FkbM family methyltransferase (Azospirillaceae): nanobody design walkthrough

The target is an FkbM family methyltransferase from Azospirillaceae, possibly one domain of the full protein.

Target sequence: MRRRLKKFVERLAGVRILRDVPGGMSLGADLAQWLPKLDVKVVFDVGANTGQSARAFASDFPSATIHSFEPGKAIFDQLVANVGQHPRVRCHQIAFGSAAGEHDFVVHKVLSHLAKAGEAPSGHPVEKVRVALLSEFCRQHAIERIGFLKIDTEGHDLEVLRGADEMLRDGRIDLVQVEAGMNPRNELHVPMERFKSFLEERGYLLFGIYEQKHEWSGEPQLRRADLTFLSPRIWQSPEMRWR

Starting nanobody, numbered sequentially along the chain: QVQLVESGGGSVQAGGSLRLSCAASGNTISNYAMGWFRQAPGKEREGVAALQSGTGNTYYADSVKGRFTVSLDNAKNTVYLQMNSLKPEDTALYYCAASTSYIRSASDLLIFTDYWGQGTQVTVSA

Predicted complex (target, then binder):
């Protein structure tokens, strides 16, 4: 297609025309390109909400069992209604963190979260939820390896990783995706630097940055992105790569 | 955090009945799948009966279906197992179990048990 005609068609239709998916646009496309022999058998979907990600993971990883975790009672019931009958999806009403026990959970739709230390009362409902260490959950249920760990807990993601430390140090989690804060003035998310430092200390390396979102209210600075990391088992292994 | 205490075990002749109770403390059982598994000497653990609190659905192992009934009393925070028409093969140590997982069978409860008690012995003589 001539460049002028392509740009004309794009302007008329309000779209861009691409021959291939660019790197950093789709995790699935990037995994297929760089790691075509990676076979994901277990997915942990931490902060599953109502199950849209779980359904996508079941499609994207056809050999995988998807474990979806959502601690809030009402949200969990919706998760079960949406995906609980899927033969490869298992739903669990539990949160992960660095300290096991019963913790306060603020119920605020998509902003629902575990209450932070010193957090001012929000006026939203609070319920007690079970929190476990991810490594202990896996040991208790004989889950020896996780192929893909997705964490989206509205600012609690680093605590989830701390609860998984044993498995991370052992290289038993192949891929880790976190929702990282990109703006230090927005305290809803953990800063990307903390995830990078934590995971690199354990031998993990950044694979890609996805789902870049700008600040609310149309401000131009970046608010958050999804960072995907590779375990040493994956990036050190030529047999996993292209060829 | 949840503590489970079984009671009601004992000895009975074949054809008899027993009712096991499981008192929960530390949290309400309305947020859990609840039920029972058992282990006979020299045998593997077997999921016996389970109840999904949210839906009220019940599940039974084929070996006990029609003879055992699992039920829940939210006011007493207690799960029951009514065992009728007992057979010598039902002789086992019975454990109350609780799970935060959504279950779809009695074996799911065994696989995803988060809390269990010390067990109560049931002995059925010929």

Nothing here was tested at the bench: the structures and every effect on binding are a model's predictions.

Step 1. Two swaps go into the starting design together: lysine in place of Asn31 in CDR1, and arginine in place of Tyr102 in CDR3. Asn31 only grazes the target's Lys73 and Gln93. Tyr102 does much more: it lies against the target's Val80, Gly84 and Cys91, hydrogen-bonds to Gln85, and forms backbone hydrogen bonds with Arg90 and Cys91. In silico, the pair should lower affinity for the target by a wide margin, so the starting design stays the best so far. The model can't place either new side chain with confidence. A likely reason is that arginine has no aromatic ring to cover the mostly nonpolar patch under Tyr102, but this step can't separate the two swaps.

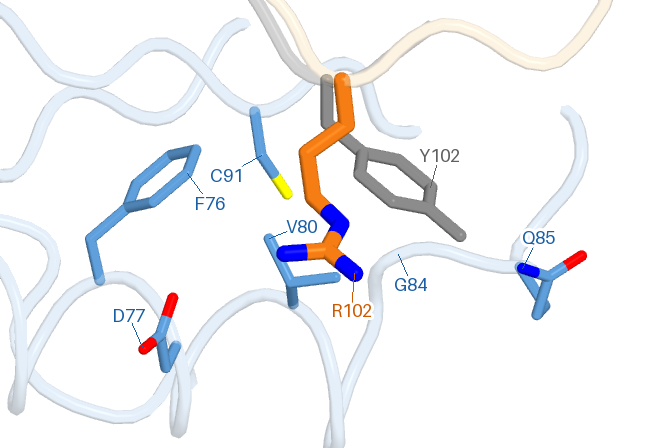
Arginine in place of Tyr102 (orange; old side chain gray), laid onto the earlier design's pose, with the target's Phe76, Asp77, Val80, Gly84, Gln85 and Cys91 in blue. Dashes in these pictures mark polar contacts in a single prediction; the description keeps to bonds found in a majority of the models.

Step 2. The next swap is tryptophan in place of Phe112, in CDR3. The phenylalanine sits among three target histidines, His67, His92 and His141. For the variant with Trp112, predicted target affinity versus the best design so far is higher, and the swap is carried forward. Trp112 keeps all three histidine contacts and adds one with the target's Phe137. The larger aromatic surface probably fills this site more fully.

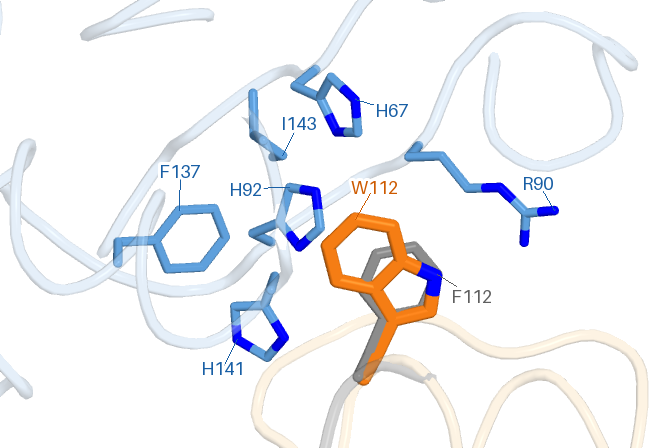
Tryptophan in place of Phe112, with the target's His67, Arg90, His92, Phe137, His141 and Ile143.

Step 3. Arginine in place of Tyr102 returns, this time alone and on the design with Trp112. Tyr102 still lies against the target's Val80, Gly84 and Cys91, still hydrogen-bonds to Gln85, and still pairs backbone to backbone with Cys91. Modeling suggests that, upon this swap, the binder loses a great deal of affinity for the target, so Tyr102 stays. Again the arginine has no reliable placement. With no second swap involved, the loss belongs to position 102 itself, and it fits the idea that a charged, flexible chain is a poor substitute for the tyrosine ring. Whether Lys31 added to the drop in step 1 remains open.

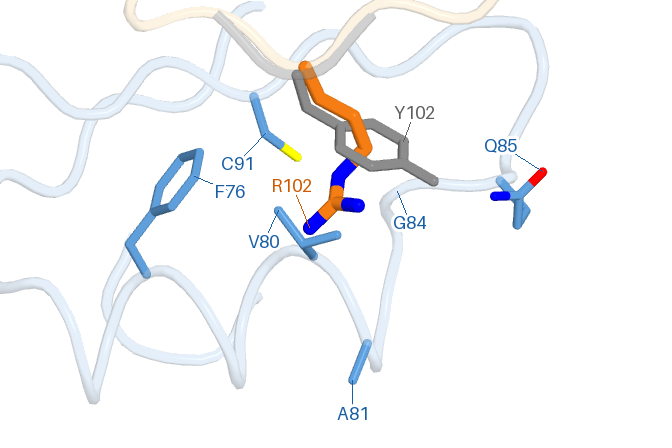
Arginine in place of Tyr102, laid onto the earlier design's pose, with the target's Phe76, Val80, Ala81, Gly84, Gln85 and Cys91.

Step 4. Two swaps come together: phenylalanine in place of Ile29 in CDR1, and serine in place of Thr100 in CDR3. Ile29 has no lasting contact with the target. Thr100 rests against the target's Gln93 and pairs with it backbone to backbone. Following the double swap, the complex with the target is predicted to be more stable, and both changes are carried forward. Phe29 still makes no lasting contact. Ser100 keeps the backbone pairing, now rests against Ile94, and hydrogen-bonds to Arg130. Nearby, the binder's Asp114 gains a backbone hydrogen bond to Gln140 and another hydrogen bond to His141, while Asn27 loses its hydrogen bond to Glu102. Serine keeps threonine's hydroxyl in a smaller side chain, which may let the loop settle closer, though the gain can't be divided between the two swaps.

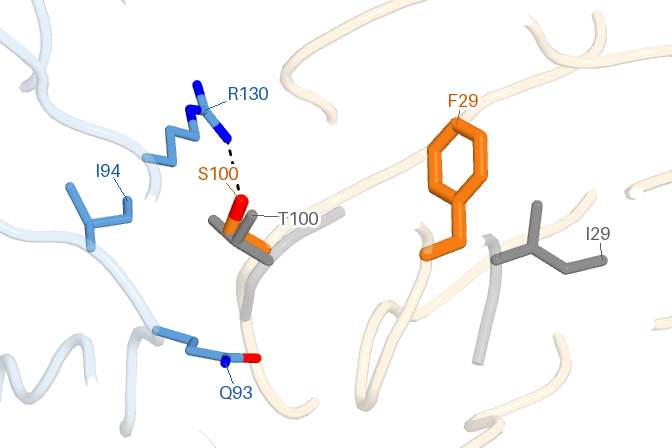
Serine in place of Thr100 and phenylalanine in place of Ile29, with the target's Gln93, Ile94 and Arg130.

Step 5. Isoleucine in place of Asn31 in CDR1 is paired with serine in place of Thr55 in CDR2. In the best design so far, neither old residue has a lasting contact with the target. In silico, the pair should not alter affinity for the target appreciably, and it is not carried forward. The new side chains make no lasting contacts either, which probably explains why so little changes.

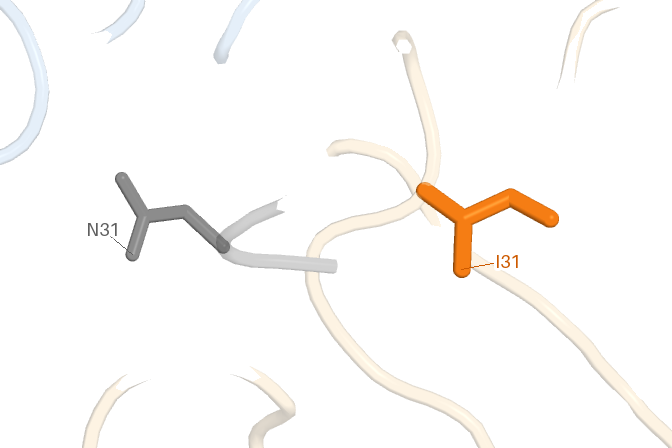
Isoleucine in place of Asn31, with the old binder laid onto the new pose; no target residue is close enough to be drawn.

Step 6. Two CDR3 swaps follow: asparagine in place of Ser101, and glutamate in place of Arg104. Ser101 rests against the target's His92 and hydrogen-bonds to it. The side chain of Arg104 hydrogen-bonds to the backbone of Gly84 and His86, despite sitting near the like-charged Arg90. For this double variant, predicted target affinity versus the best design so far is far lower, so both old residues stay. Neither new residue can be placed reliably. Glutamate's negative charge might seem to suit Arg90, but its shorter chain probably can't replace the arginine's bonds to the target backbone. The share of each swap is unknown.

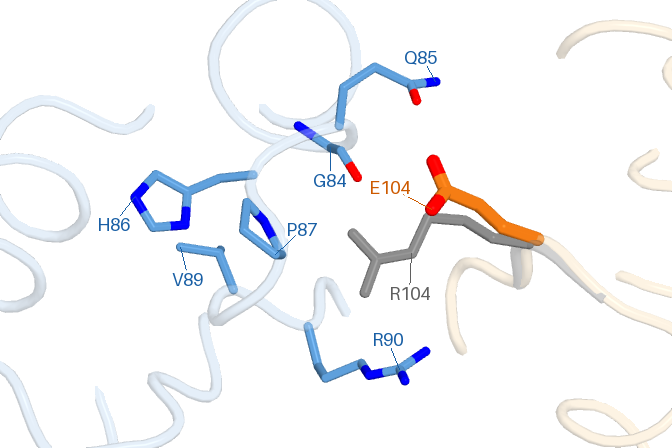
Glutamate in place of Arg104, laid onto the earlier design's pose, with the target's Gly84, Gln85, His86, Pro87, Val89 and Arg90.

Step 7. In CDR2, serine goes in place of Gly54, which has no lasting contact with the target. Modeling suggests that, upon this swap, the binder roughly retains its affinity for the target, and the glycine is kept. Ser54 only brushes the target's Lys73 and Asp77, and the binder's Asn27 regains its hydrogen bond to Glu102. Contacts this faint at position 54 probably add little.

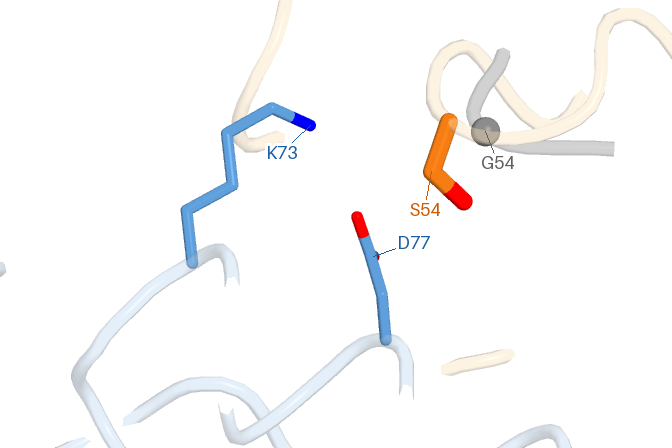
Serine in place of Gly54, with the target's Lys73 and Asp77.

Step 8. Another CDR2 swap puts leucine in place of Gln52, which also has no lasting contact with the target. Following this swap, the complex with the target is predicted to be less stable, and Gln52 stays. Leu52 doesn't reach the target either, and the backbone of Asn27 even gains a hydrogen bond to Glu102. The contacts don't explain the drop.

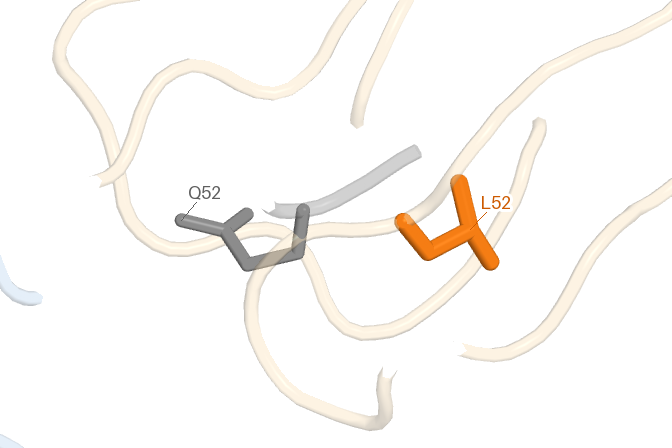
Leucine in place of Gln52; no target residue is close enough to be drawn.

Step 9. Isoleucine in place of Asn31 is now tried alone. The asparagine has no lasting contact with the target. In silico, this swap should not alter affinity for the target noticeably, and it is not carried forward. Ile31 makes no lasting contact, although the side chain of Arg104 gains a hydrogen bond to the backbone of the target's Val89. The result agrees with step 5: a nonpolar, non-aromatic side chain here seems to matter little.

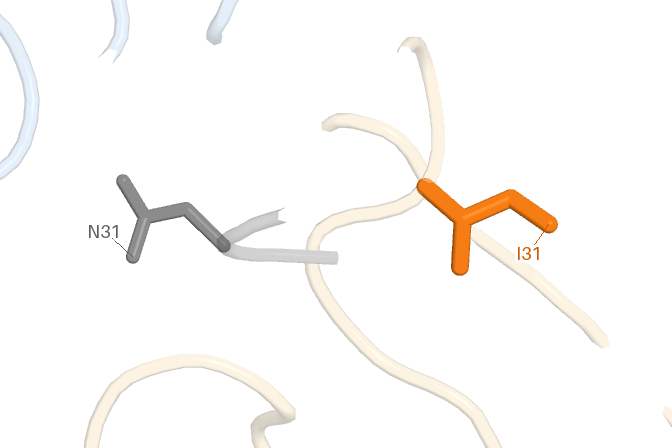
Isoleucine in place of Asn31, on its own, with the old binder laid onto the new pose; no target residue is close enough to be drawn.

Step 10. Valine in place of Arg104 is combined with phenylalanine in place of Trp112. Arg104 holds the backbone of the target's Gly84 and His86 through its side chain. Trp112 now touches His67, Arg90, His92, Phe137, His141 and Ile143. For this double variant, predicted target affinity versus the best design so far is far lower, and neither swap is kept. Val104 merely skims Gly84 and Gln85, while Phe112 loses Phe137 and Ile143. Valine's short nonpolar side chain can't make the arginine's hydrogen bonds, which probably accounts for part of the loss, but the smaller ring at 112 may contribute too.

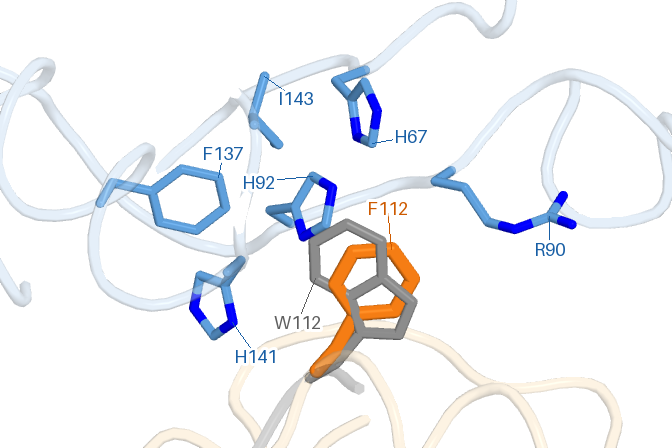
Phenylalanine in place of Trp112, from the variant that also carries Val104, with the target's His67, Arg90, His92, Phe137, His141 and Ile143.

Step 11. Phenylalanine in place of Tyr32 in CDR1 is joined by asparagine in place of Asp108 in CDR3. Tyr32 has only a glancing contact with the target's Gln93, whereas Asp108 forms a salt bridge with Arg90. Modeling suggests that, upon the double swap, the binder loses much of its affinity for the target, so both old residues stay. Neither replacement has a dependable position. Asparagine carries no charge and can't rebuild the salt bridge, a plausible cause, though the tyrosine's part isn't isolated.

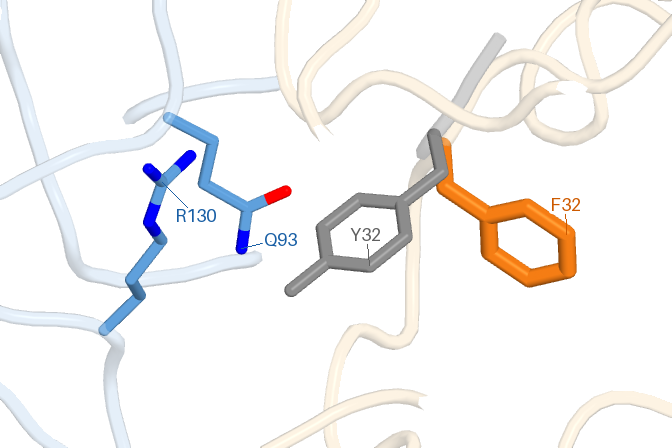
Phenylalanine in place of Tyr32, with the target's Gln93 and Arg130.

Step 12. Glutamine in place of Gly26 in CDR1 comes with phenylalanine in place of Trp112. Gly26 just grazes the target's Glu102, and Trp112 has the same six neighbors as in step 10. Following these swaps, the complex with the target is predicted to be less stable, and neither is carried forward. Gln26 finds no lasting contact. Phe112 keeps Arg90, His92 and His141 but loses His67, Phe137 and Ile143, while Arg104 now rests against Arg90. The smaller ring probably covers less of the site, in line with step 2, though Gln26 may share the blame.

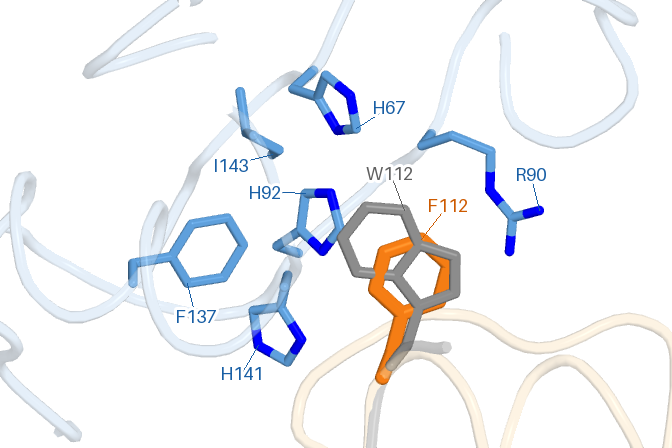
Phenylalanine in place of Trp112, from the variant that also carries Gln26, with the target's His67, Arg90, His92, Phe137, His141 and Ile143.

Step 13. Valine goes in place of Ser101, the CDR3 residue that rests against the target's His92 and hydrogen-bonds to it. In silico, this single swap should lower affinity for the target severely, so the serine stays. Val101 still touches His92, but the hydrogen bond is gone. Ser100 shifts from Ile94 to Gln93 and loses its hydrogen bond to Arg130, and Ile111 loses its backbone hydrogen bond to His141. A new contact between Thr28 and Glu102 doesn't make up for this. Valine has no hydroxyl, which probably costs the bond to His92.

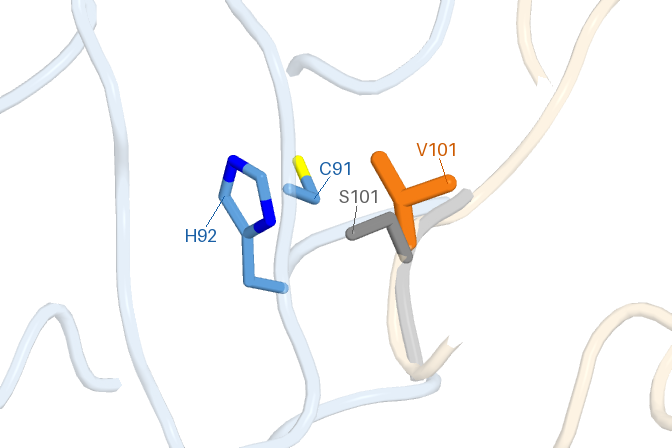
Valine in place of Ser101, with the target's Cys91 and His92.

Step 14. Methionine is tried in place of the same Ser101, with the same His92 contacts at stake. For this variant, predicted target affinity versus the best design so far is far lower, and Ser101 remains. Met101 reaches both Arg90 and His92, and new contacts appear from Thr28 to Glu102, Asn31 to Gln93 and Tyr102 to Phe76. Still, the His92 hydrogen bond is lost, as are Ser100's contact with Ile94, Tyr102's with Gly84, and Ile111's backbone bond to His141. As with valine, a nonpolar side chain probably can't replace the serine's polar contact, even when it touches more of the target.

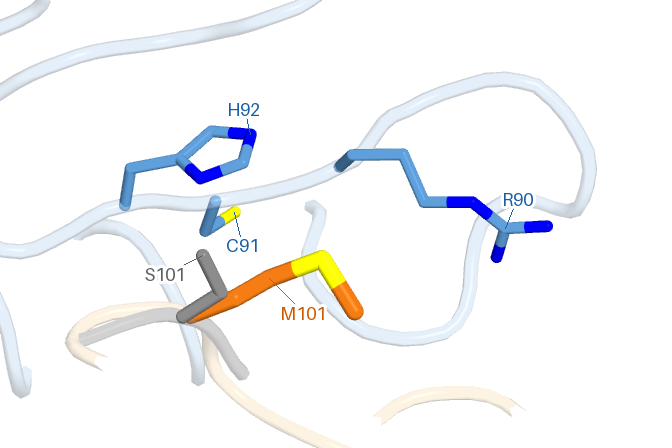
Methionine in place of Ser101, with the target's Arg90, Cys91 and His92.

Step 15. Asparagine in place of Ser100 is combined with lysine in place of Tyr102. Ser100 pairs backbone to backbone with the target's Gln93, touches Ile94 and hydrogen-bonds to Arg130. Tyr102 covers Val80 and Gly84, bonds to Gln85 and pairs with the backbone of Cys91. Modeling suggests that, upon this double swap, the binder loses affinity for the target heavily, and both old residues stay. Neither new residue settles into a trustworthy position. Lysine, like the arginine of step 3, lacks tyrosine's ring, which is probably part of the problem; the effect of Asn100 can't be told apart.

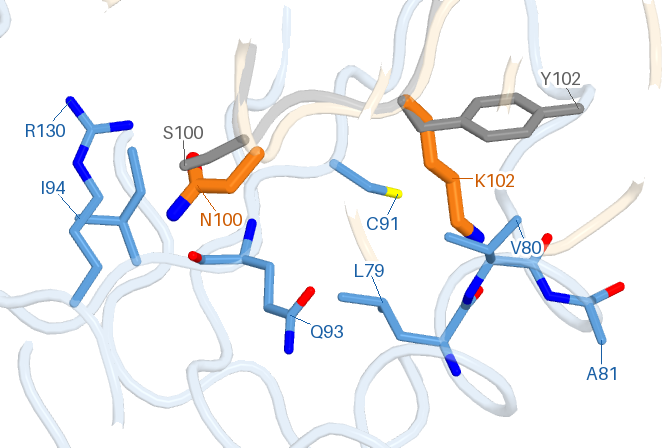
Asparagine in place of Ser100 and lysine in place of Tyr102, laid onto the earlier design's pose, with the target's Leu79, Val80, Ala81, Cys91, Gln93, Ile94 and Arg130.

Step 16. Tyrosine goes in place of Asn31, which has no lasting contact with the target in the best design so far. Following this swap, the complex with the target is predicted to be more stable, and Tyr31 is carried forward. It makes no lasting contact itself. Instead, neighboring Tyr32 now rests against the target's Val80, while Trp112 loses Phe137. An aromatic residue at 31 may help Tyr32 settle, but the contacts explain the gain only in part.

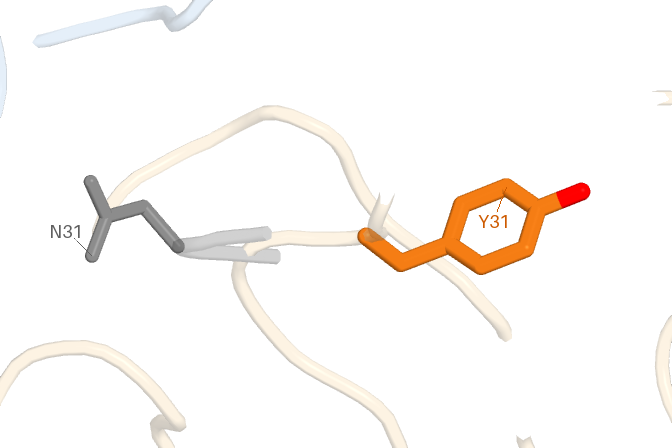
Tyrosine in place of Asn31, with the old binder laid onto the new pose; no target residue is close enough to be drawn.

The design from step 16 is the best overall, and is predicted to bind far better than the start. It differs by four residues: Phe29, Tyr31, Ser100 and Trp112.

Final sequence: QVQLVESGGGSVQAGGSLRLSCAASGNTFSYYAMGWFRQAPGKEREGVAALQSGTGNTYYADSVKGRFTVSLDNAKNTVYLQMNSLKPEDTALYYCAASSSYIRSASDLLIWTDYWGQGTQVTVSA

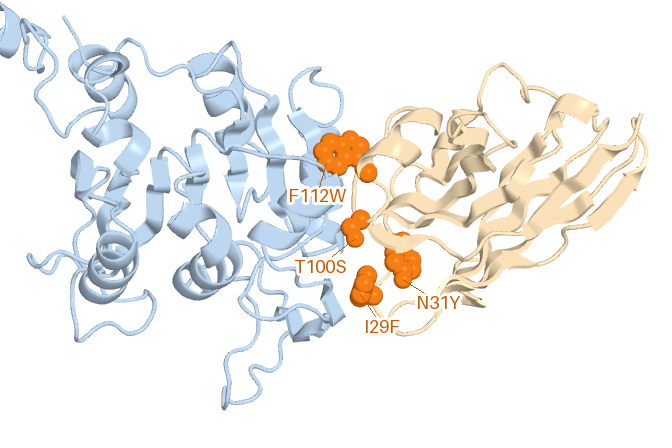
The whole final complex, with the target in pale blue, the binder in pale orange, and the side chains that differ from the start as orange spheres.

What this target wants from a binder

The predictions favor a CDR3-led interface with support from CDR1. Position 102 wants tyrosine, whose ring covers Val80, Gly84 and Cys91; arginine fails there alone, and lysine fails in a pair. Position 101 wants a small polar serine beside His92, since valine and methionine each cost a great deal. Position 112 favors a broad aromatic among the histidines, with tryptophan ahead of phenylalanine.

Other preferences rest on paired swaps and are less certain. Arg104 seems worth keeping for its hold on the target's backbone, and Asp108 for its salt bridge to Arg90. Serine at 100 arrived with Phe29, so their credit is shared. Asp114 and Tyr115, which both engage Arg130, were never varied, so their importance is only suggested by their contacts.

In CDR1, tyrosine at 31 is favored even though it doesn't touch the target, while isoleucine there changes little. In the final model, Tyr32 reaches Lys73, Phe76, Asp77 and Val80, and Thr28 bonds to Glu102. CDR2 offers little direct contact, yet leucine at 52 is still predicted to hurt, so a residue away from the interface isn't automatically free to change. Above all, the predictions advise against placing a long charged chain where Tyr102 sits, or giving up the polar contact at Ser101 for extra nonpolar surface.